Binder variants against a DUF3775 domain-containing protein from Rhodobacterales

The target is a DUF3775 domain-containing protein from Rhodobacterales, and the binder is an antibody Fv with one heavy and one light chain.

Target sequence: MLDISLAKIVRVIALAREYGSDGVSTRRYISELNEDEQSSLVALMWVGRGSYAPDDIEEARRLAVAEHTAPTETYLGGEPQLADMLEDGLDAMEINVADAEDHLRERP

Starting binder, the first parent sequence, with residues numbered sequentially along each chain: VH: QVQLVQSGAEVKKPGASVKVSCKASGYIFDYYRIHWVRQAPGQGLEWMGEILPYDDKTNYNEKFNTRVTMTRDTSTSTVYMELSSLRSEDTAVYYCVLLGKFSYNGGGSYWGQGTTVTVSS VL: DIQLTQSPSFLSASVGDRVTITCSASTSIYGLEWYQQKPGKAPKLLIYTISKLQSGVPSRFSGSGSGTEFTLTISSLQPEDFATYYCHQFLVKRGTFGQGTKLEIK

Co-folded model of the target and the binder:
């Protein structure tokens, strides 16, 4: 159970690929997400990293909150494979990015 | 420092049950799954199941599903594994383990010292 | 009901050799660990998340792979590396260990 929209996840992936995980635009965008969105993003990355099974995403998010010590944009920015890990996390959660992109293109 | 300390060796007869304890320290007990892994003499590692202390949720290997029960006591930071209807094939070293589920650090594996269970007639 | 099959089950090699052990999964998996176990001791984690080296593990150990095929490589075998090696996953249908690869001195 993630408390962040797919559109925001896709935006982080796009920024990380274009500017790097540690890029100013990437870090700023992450820093402006609320705490629930940030912890969801960290948990998703941990699933994509292979640290948690997809079914354990809520467990991962609880721990991301409980053991949080550094700003989330600093932590995620320190991961050069952030974009890949987030995509792998979406794949593991069986979330179809193509469907989300189709919905965005179909919006009024 | 993470520590998992298990109860002592057990000798049991076929048909009996055994309950092994695992006392955890050095981390936030509720938030990490504890796994149980056994190893019979000269054999490989066999995953038995897991428990999340937060909500007592368990998952068991189908091989053991009818005979294994895992529980926890959050007040003592202790998990338990009980195996019933013991057979000689259950003779093994039983480990409690924090397997590979690490938050911000990304890695780590912590094993209890092991509990030898011998099932003999 | 995922299966991990290691190859070979037994390997004889000399100090200094480059050694490769493979782990094949019955379905696609997204993460894999490698453990080393010496007789009478609990297993020791070498590699987590397919390719990440655990703290304190020598750099001669490396992991790679994706999908259903994964490898552990020891670039120059040392005397202390003679042990049994296990692959392990917990992402799909819970925990599963490979059957093990025993690496012995030639």
């Amino acid at each position: 159970m993630l408390d962040i929209s797919l559109a925001k996840i896709v935006r982080v992936i796009a920024l990380a690929r274009e500017y790097g995980s540690d890029g100013v635009s990437t870090r700023r965008y992450i820093s402006e997400l609320n705490e629930d969105e940030q912890s969801s993003l960290v948990a998703l990355m941990w699933v994509g990293r292979g640290s948690y099974a997809p079914d354990d995403i809520e467990e991962a998010r609880r721990l991301a909150v409980a053991e949080h010590t550094a700003p989330t944009e600093t932590y995620l920015g320190g991961e050069p494979q952030l974009a890949d890990m987030l995509e792998d996390g979406l794949d593991a959660m069986e979330i179809n990015v193509a469907d989300a992109e189709d919905h965005l293109r179909e919006r009024p | 420092q993470v520590q998992l300390v298990q109860s002592g060796a057990e000798v049991k007869k076929p048909g009996a049950s055994v309950k092994v304890s695992c006392k955890a320290s050095g981390y936030i007990f509720d938030y990490y799954r504890i796994h149980w892994v056994r190893q019979a003499p000269g054999q490989g590692l066999e995953w038995m199941g897991e428990i999340l202390p937060y909500d007592d949720k368990t998952n068991y290997n189908e091989k053991f599903n009818t005979r294994v029960t895992m529980t926890r006591d959050t007040s003592t930071s202790t998990v338990y594994m009980e195996l019933s209807s013991l057979r000689s094939e259950d003779t093994a070293v039983y480990y409690c383990v924090l397997l590979g589920k690490f938050s911000y650090n990304g890695g780590g594996s912590y094993w209890g010292q092991g509990t030898t269970v011998t099932v003999s007639s | 009901d995922i299966q991990l099959t290691q190859s070979p089950s037994f390997l004889s090699a000399s100090v200094g050799d480059r050694v490769t052990i493979t782990c094949s999964a019955s379905t696609s998996i997204y993460g894999l660990e490698w453990y080393q176990q010496k007789p009478g001791k609990a297993p020791k984690l070498l590699i987590y998340t397919i390719s990440k080296l655990q703290s304190g593990v020598p750099s001669r150990f490396s992991g790679s792979g994706s999908g259903t095929e994964f490898t552990l490589t020891i670039s120059s075998l040392q005397p202390e590396d003679f042990a049994t090696y296990y692959c392990h996953q917990f992402l799909v249908k819970r925990g599963t260990f490979g059957q093990g690869t025993k690496l012995e001195i030639k």

Everything said here about structure and binding comes from computational prediction; none of it was measured.

1. The first variant carried three mutations: heavy-chain Tyr54→Ser (CDR-H2), heavy-chain Phe102→Tyr (CDR-H3) and light-chain Arg94→Gly (CDR-L3). For this binder, the combination was predicted to be roughly binding-neutral, so the parent sequence stayed as it was. Ser54 nearly lost the contact Tyr54 had made with target Arg62, and Gly94 gave up a salt bridge with target Asp56. Tyr102 rested on target Ser51, and its backbone hydrogen bond moved from target Arg49 to Tyr52. The new contacts may have offset the losses, but the contacts alone do not settle it.

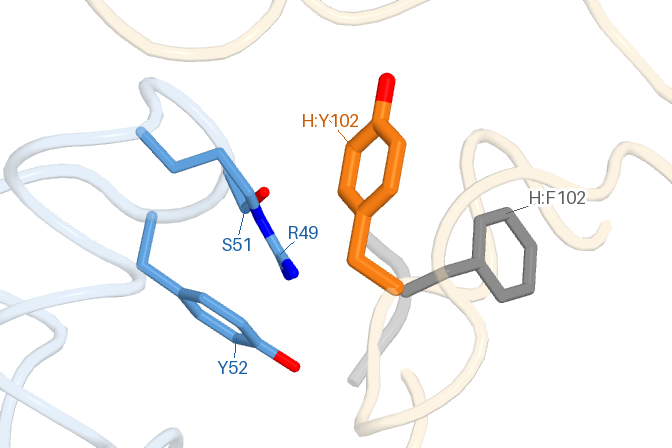
Close-up of heavy-chain Phe102→Tyr, with the old side chain in gray, the new one in orange and target residues Arg49, Ser51 and Tyr52 in blue. Each close-up shows one of several predicted models, with close polar atoms joined by dashes; the discussion ignores those that don't recur across predictions.

2. The next variant combined heavy-chain Tyr31→Leu and Arg33→Lys (both CDR-H1) with light-chain Tyr30→Leu (CDR-L1) and Leu91→Trp (CDR-L3). With all four in place, predicted binding to the target went up, and they were carried forward together. Light-chain Leu91 had touched only target Gly50 and Tyr52; Trp91 also reached Val47, Ala53, Pro54 and Ala92. Lys33 kept the salt bridge with target Asp56 but not the one with Glu59. Leu31 still covered target Leu63, and light-chain Leu30 shifted from Ala92 to Gly48. The larger aromatic surface of Trp91 probably helped, though the four mutations were not separated.

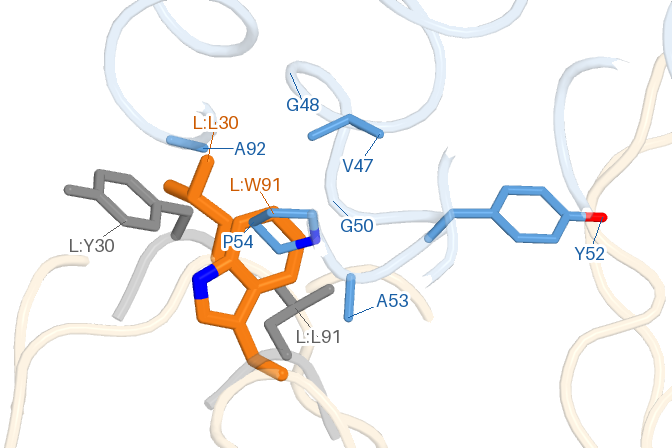
Close-up of light-chain Leu91→Trp and Tyr30→Leu, with target residues Val47, Gly48, Gly50, Tyr52, Ala53, Pro54 and Ala92.

3. This variant joined heavy-chain Tyr32→Phe (CDR-H1), Phe102→Gly and Tyr104→Thr (both CDR-H3) with light-chain Leu30→Gly. By the model's reckoning, it was a far weaker binder than the parent sequence, which was kept. The binder settled in a different pose. Tyr104 had lain against target Val42, Trp46, Ala64, Glu67, His68 and Tyr75 and hydrogen-bonded to the backbone of Ala64; Thr104 held nothing steadily, and neither did Gly102. Phe32 moved onto target Trp46, Ser51 and Tyr52. Losing a large aromatic side chain at 104 is a likely contributor.

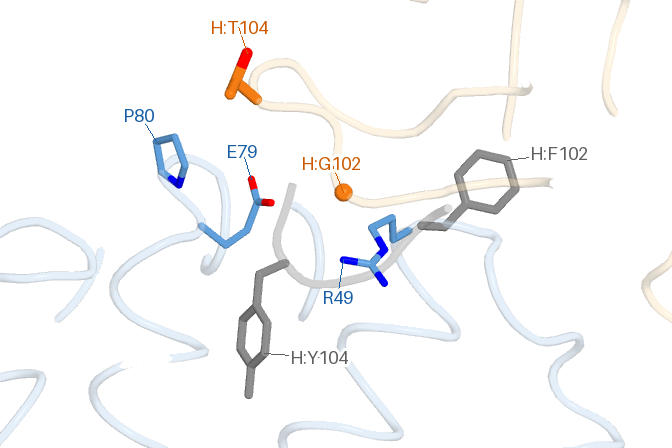
Close-up of heavy-chain Tyr104→Thr and Phe102→Gly, with the old binder laid onto the new pose and target residues Arg49, Glu79 and Pro80.

4. Here the mutations were heavy-chain Phe102→Asp and Tyr104→Arg with light-chain Trp91→Leu. Binding after this change was predicted to be far worse than that of the parent sequence, which again stood. The model could not place this variant reliably, so no new contacts can be described. What was put at risk is clear: Tyr104's broad contact, Trp91's reach from target Val47 to Ala92, and Phe102's contact with Ser51. A charged arginine is probably a poor replacement for Tyr104 among largely nonpolar and aromatic neighbors.

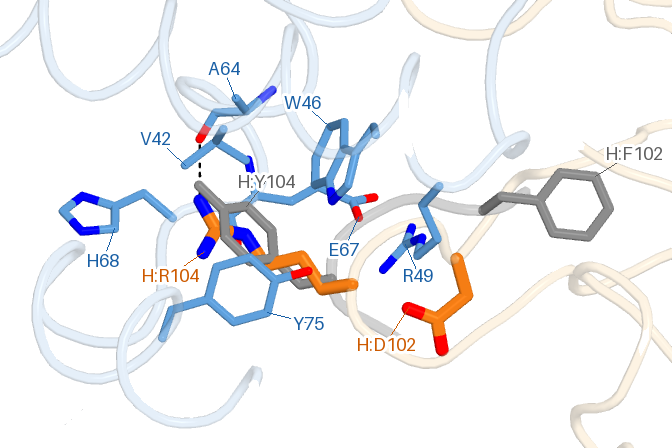
Close-up of heavy-chain Tyr104→Arg and Phe102→Asp, with target residues Val42, Trp46, Arg49, Ala64, Glu67, His68 and Tyr75.

5. Three mutations came together: heavy-chain Ser103→Pro and Gly106→Glu (both CDR-H3) and light-chain Leu30→Arg. Versus the parent sequence, this variant was probably the stronger binder, as predicted, and all three were carried forward. Pro103 gave up Ser103's hydrogen bond to target Glu67 but lay against Trp46, Tyr52 and Leu63, keeping its backbone hydrogen bond to Arg49. Glu106, where glycine had held nothing, formed a salt bridge with target Arg49 and a hydrogen bond to Ser51. Light-chain Arg30 paired with target Asp91 and hydrogen-bonded to the backbone of Asp88. The two new pairs of opposite charges plausibly helped.

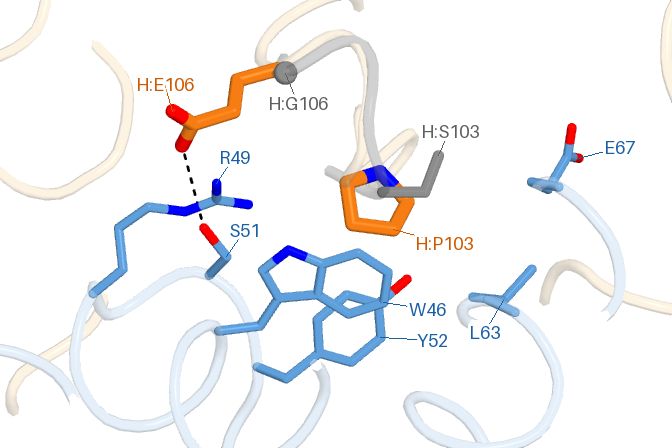
Close-up of heavy-chain Ser103→Pro and Gly106→Glu, with target residues Trp46, Arg49, Ser51, Tyr52, Leu63 and Glu67.

6. This variant held heavy-chain Tyr32→Gly and Pro103→Gly with light-chain Arg30→Tyr. For this binder, the set was predicted to hinder binding severely, and the parent sequence was retained. Gly32 lost Tyr32's contacts with target Leu63 and Glu67, including a hydrogen bond to Glu67. Gly103 made backbone hydrogen bonds to target Trp46, Arg49 and Tyr52 but had no side chain to lay against them. Tyr30 touched Asp91 and Ala92 without the salt bridge. Lost side-chain contact probably outweighed the added backbone bonds.

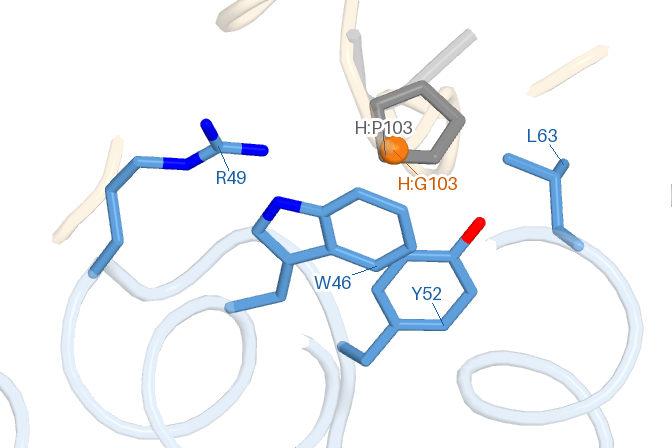
Close-up of heavy-chain Pro103→Gly, with target residues Trp46, Arg49, Tyr52 and Leu63.

7. Four mutations were made: heavy-chain Pro103→Val and light-chain Gly31→Val (CDR-L1), Lys52→Asn (CDR-L2) and Phe90→Leu (CDR-L3). With these in place, predicted binding went down, so none was kept. Val103 still covered target Trp46, Tyr52 and Leu63 but lost the backbone hydrogen bond to Arg49. Val31 gained contact with target Gly50, and Asn52 removed a positive charge that had sat near Arg49. Leu90 lost Phe90's hold on target Ser51. That lost aromatic contact may have contributed, but the variant cannot assign blame.

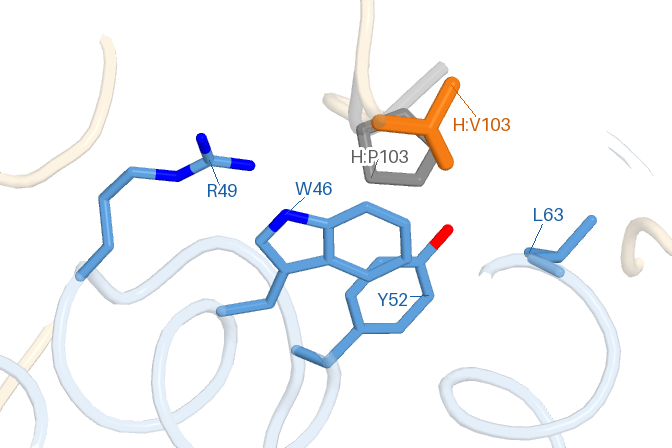
Close-up of heavy-chain Pro103→Val, with target residues Trp46, Arg49, Tyr52 and Leu63.

8. This variant paired heavy-chain Lys33→Arg and Tyr104→Leu with light-chain Gly31→Ser and Trp91→Met. By the model's reckoning, it was a much weaker binder than the parent sequence, which remained in place. Arg33 reproduced Lys33's salt bridges with target Asp56 and Glu59, and Ser31 gained a hydrogen bond to the backbone of Gly50. Leu104, however, kept only Tyr75, and Met91 lost target Val47, Pro54 and Ala92. Replacing two aromatic side chains with smaller contacts is the likelier source of the loss.

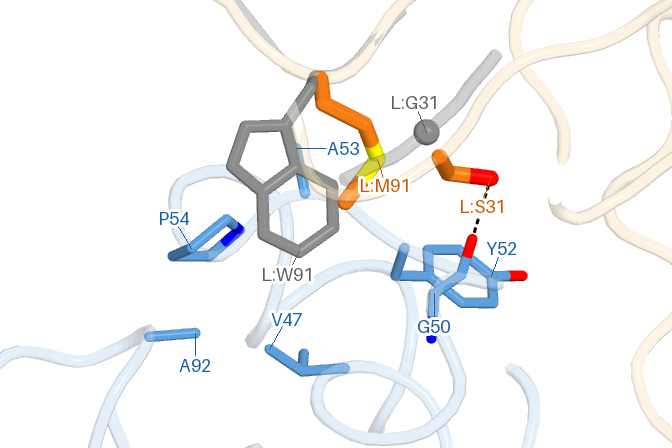
Close-up of light-chain Trp91→Met and Gly31→Ser, with target residues Val47, Gly50, Tyr52, Ala53, Pro54 and Ala92.

9. Heavy-chain Lys101→Val and Pro103→Gln, both in CDR-H3, were combined with light-chain Lys93→Tyr (CDR-L3). Binding was predicted to be far worse than that of the parent sequence, which was left unchanged. Val101 lost the backbone hydrogen bond to target Tyr52, Gln103 kept only a faint contact with Glu67, and Tyr93 had only a weak hold on Asp55. Exchanging Lys93 for an uncharged residue beside an acidic one may have hurt, but all three positions lost contact.

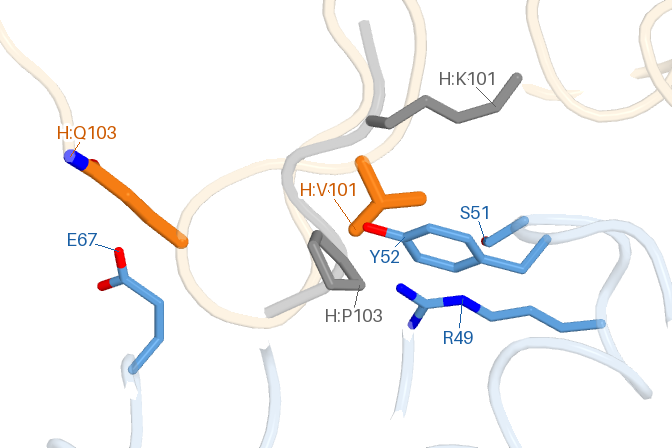
Close-up of heavy-chain Pro103→Gln and Lys101→Val, with the old binder laid onto the new pose and target residues Arg49, Ser51, Tyr52 and Glu67.

10. The mutations here were heavy-chain Lys33→Gln, Tyr104→His and Glu106→Asp. Versus the parent sequence, this variant was probably much the weaker binder, as predicted, and nothing was carried forward. Its pose was too uncertain to read contacts from. In the parent, Lys33 paired with target Asp56 and Glu59, Glu106 paired with Arg49, and Tyr104 lay against Trp46, Ala64, Glu67, His68 and Tyr75. Neutral Gln33 could not form those salt bridges, which may be part of the reason.

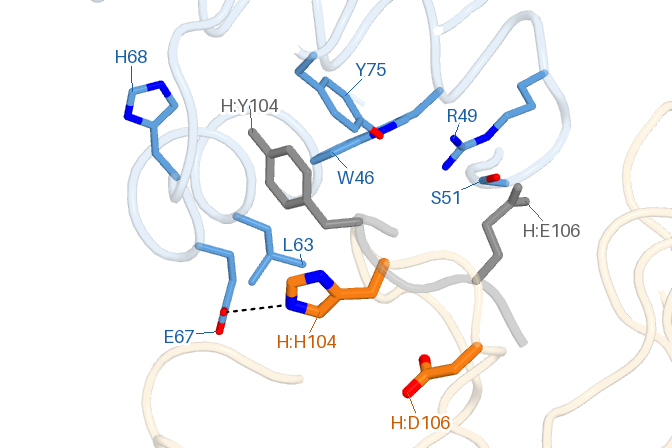
Close-up of heavy-chain Tyr104→His and Glu106→Asp, with target residues Trp46, Arg49, Ser51, Leu63, Glu67, His68 and Tyr75.

11. A single mutation, heavy-chain Tyr104→Phe, was made in CDR-H3. For this binder, it was predicted to hinder binding, so Tyr104 stayed. Phe104 still lay against target Trp46, Ala64, Glu67, His68 and Tyr75. What disappeared was the side chain's hydrogen bond to the backbone of Ala64. Since nothing else was mutated, the missing hydroxyl is the likely cause.

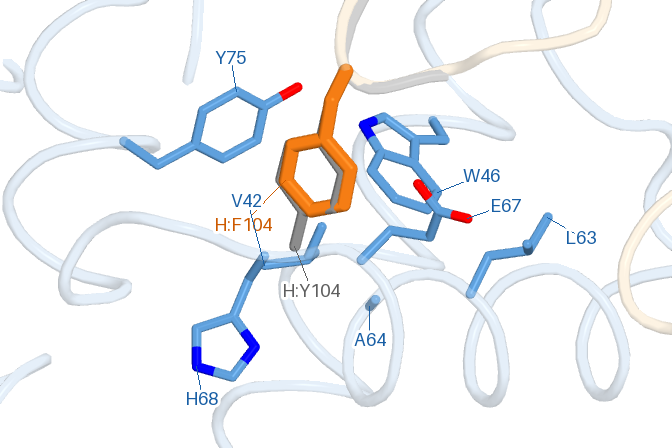
Close-up of heavy-chain Tyr104→Phe, with target residues Val42, Trp46, Leu63, Ala64, Glu67, His68 and Tyr75.

12. Heavy-chain Leu31→Phe, in CDR-H1, was tested alone. With this mutation, predicted binding to the target stayed about where it was, and the parent sequence kept Leu31. Phe31 held on to target Leu63 and added Ala66. Both side chains are nonpolar, which may be why either one suits this spot.

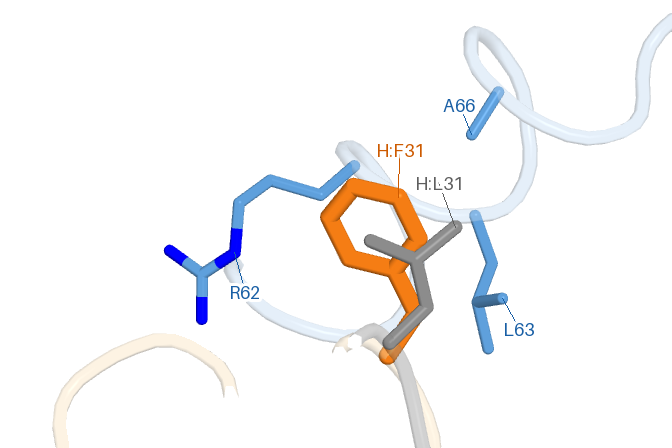
Close-up of heavy-chain Leu31→Phe, with target residues Arg62, Leu63 and Ala66.

13. This variant contained heavy-chain Leu31→Lys (CDR-H1), Leu52→Phe (CDR-H2) and Pro103→Ala (CDR-H3). By the model's reckoning, it was a far weaker binder than the parent sequence, which was not changed. Lys31 touched target Leu63 and Ala66, and Phe52 gained contact with Glu59. Ala103 kept Trp46 and the backbone hydrogen bond to Arg49 but lost Tyr52 and Leu63, and Glu106, though unmutated, lost its salt bridge with Arg49. The smaller side chain at 103 and the broken charge pair may both have mattered.

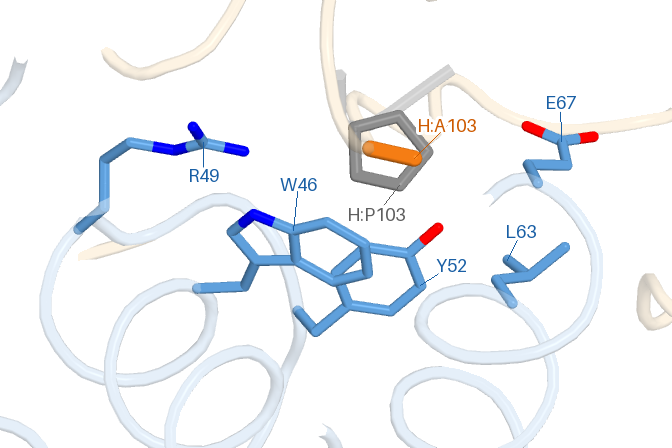
Close-up of heavy-chain Pro103→Ala, with target residues Trp46, Arg49, Tyr52, Leu63 and Glu67.

14. Four heavy-chain mutations came together: Leu52→Arg, Pro103→Glu, Tyr104→Val and Glu106→Leu. Binding was predicted to be far worse than that of the parent sequence, and all four were dropped. Glu103 formed its own salt bridge with target Arg49 and a hydrogen bond to Ser51, in effect taking over from Glu106, while Leu106 held nothing steadily. Val104 kept target Trp46 and Glu67 but lost Ala64, His68 and Tyr75. The restored charge pair evidently did not make up for the rest, perhaps because valine is smaller and lacks tyrosine's hydroxyl.

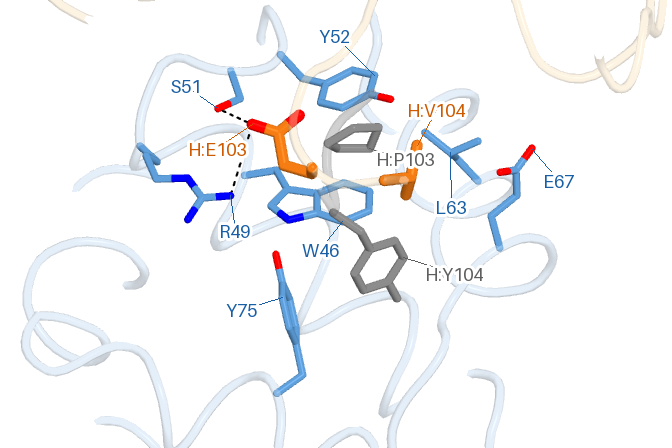
Close-up of heavy-chain Tyr104→Val and Pro103→Glu, with target residues Trp46, Arg49, Ser51, Tyr52, Leu63, Glu67 and Tyr75.

15. Light-chain Phe90→Val, in CDR-L3, was made alone. Versus the parent sequence, this variant was probably the weaker binder, as predicted, so Phe90 remained. Phe90 had rested on target Ser51; Val90 lost that contact and only grazed Ala53. The smaller, non-aromatic side chain probably offered too little surface.

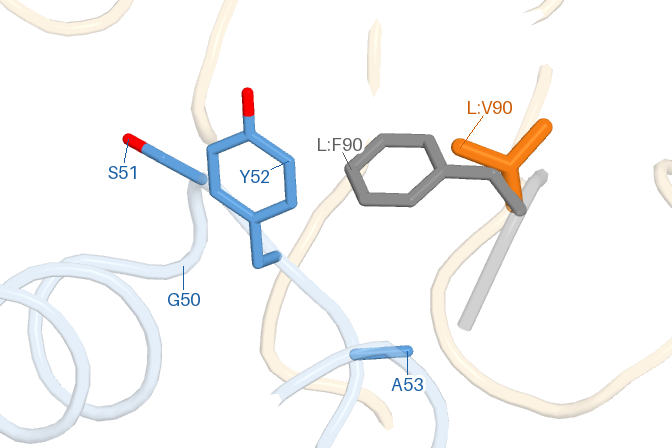
Close-up of light-chain Phe90→Val, with target residues Gly50, Ser51, Tyr52 and Ala53.

16. The same position was then changed to lysine: light-chain Phe90→Lys. For this binder, the mutation was predicted to hinder binding, and Phe90 was kept. Lys90 also lost target Ser51 and made only slight contact with Ala53. Lysine is long but not aromatic, so length alone was probably no substitute for phenylalanine's ring.

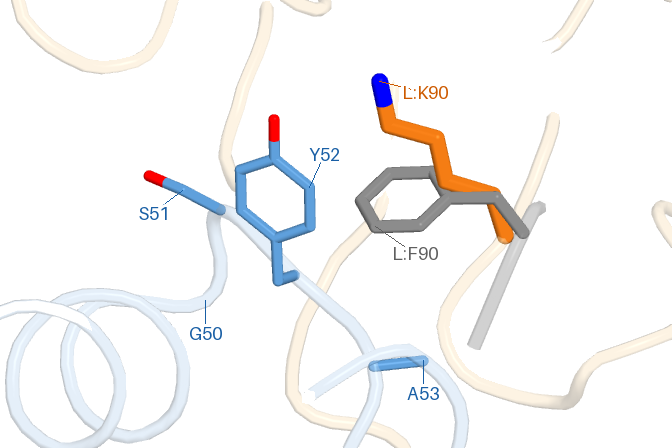
Close-up of light-chain Phe90→Lys, with target residues Gly50, Ser51, Tyr52 and Ala53.

17. Light-chain Gly31→Thr, in CDR-L1, was made on its own. With it, predicted binding to the target went up, and Thr31 was carried into the parent sequence. Gly31 had scarcely met target Gly50; Thr31 lay against it and hydrogen-bonded to its backbone. Light-chain Phe90 also gained contact with target Tyr52, while Thr49 and Trp91 let go of Gly50. The added polar side chain probably accounts for the gain.

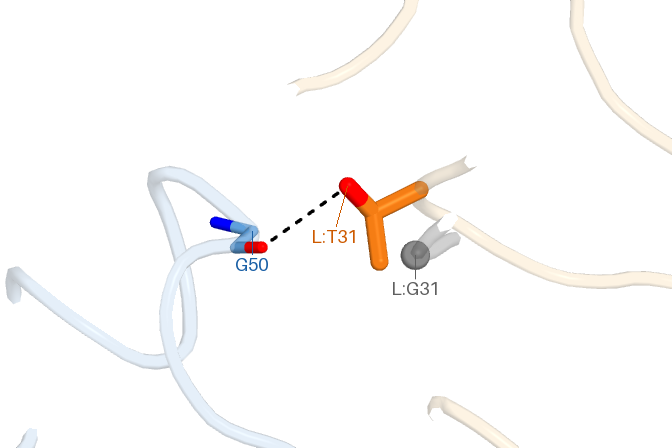
Close-up of light-chain Gly31→Thr, with target residue Gly50.

The best design overall is therefore the parent sequence with Thr31 added, predicted to bind far better than the starting binder: VH: QVQLVQSGAEVKKPGASVKVSCKASGYIFDLYKIHWVRQAPGQGLEWMGEILPYDDKTNYNEKFNTRVTMTRDTSTSTVYMELSSLRSEDTAVYYCVLLGKFPYNEGGSYWGQGTTVTVSS VL: DIQLTQSPSFLSASVGDRVTITCSASTSIRTLEWYQQKPGKAPKLLIYTISKLQSGVPSRFSGSGSGTEFTLTISSLQPEDFATYYCHQFWVKRGTFGQGTKLEIK

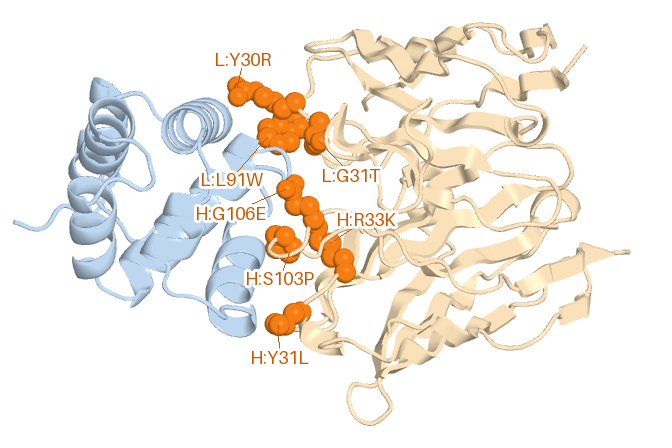
The whole complex of the final design, with the target in pale blue, the binder in pale orange and the side chains that differ from the start as orange spheres.

What this target wants from a binder, as far as the predictions go, is clearest at heavy-chain 104. They favor tyrosine there, for its aromatic contact with target Trp46, Ala64, Glu67, His68 and Tyr75 and its hydrogen bond to the backbone of Ala64. Phenylalanine alone was worse, and every other replacement sat in a variant that fared far worse.

Light-chain 90 favors phenylalanine against target Ser51 and Tyr52, and valine or lysine should be avoided. Light-chain 31 favors a small polar residue such as threonine, which can reach the backbone of Gly50. Heavy-chain 31 accepts leucine or phenylalanine beside target Leu63.

Other lessons rest on grouped mutations and are less certain. A broad aromatic such as tryptophan looks suited to light-chain 91, near target Val47, Ala53, Pro54 and Ala92. Proline at heavy-chain 103 did well in its group, and each group that replaced it did worse. Opposite charges also seem worth keeping: heavy-chain Lys33 with target Asp56, heavy-chain Glu106 with Arg49, and light-chain Arg30 and Lys93 with Asp91 and Asp55. A new salt bridge, though, should not be bought by giving up the aromatic contacts around Tyr104.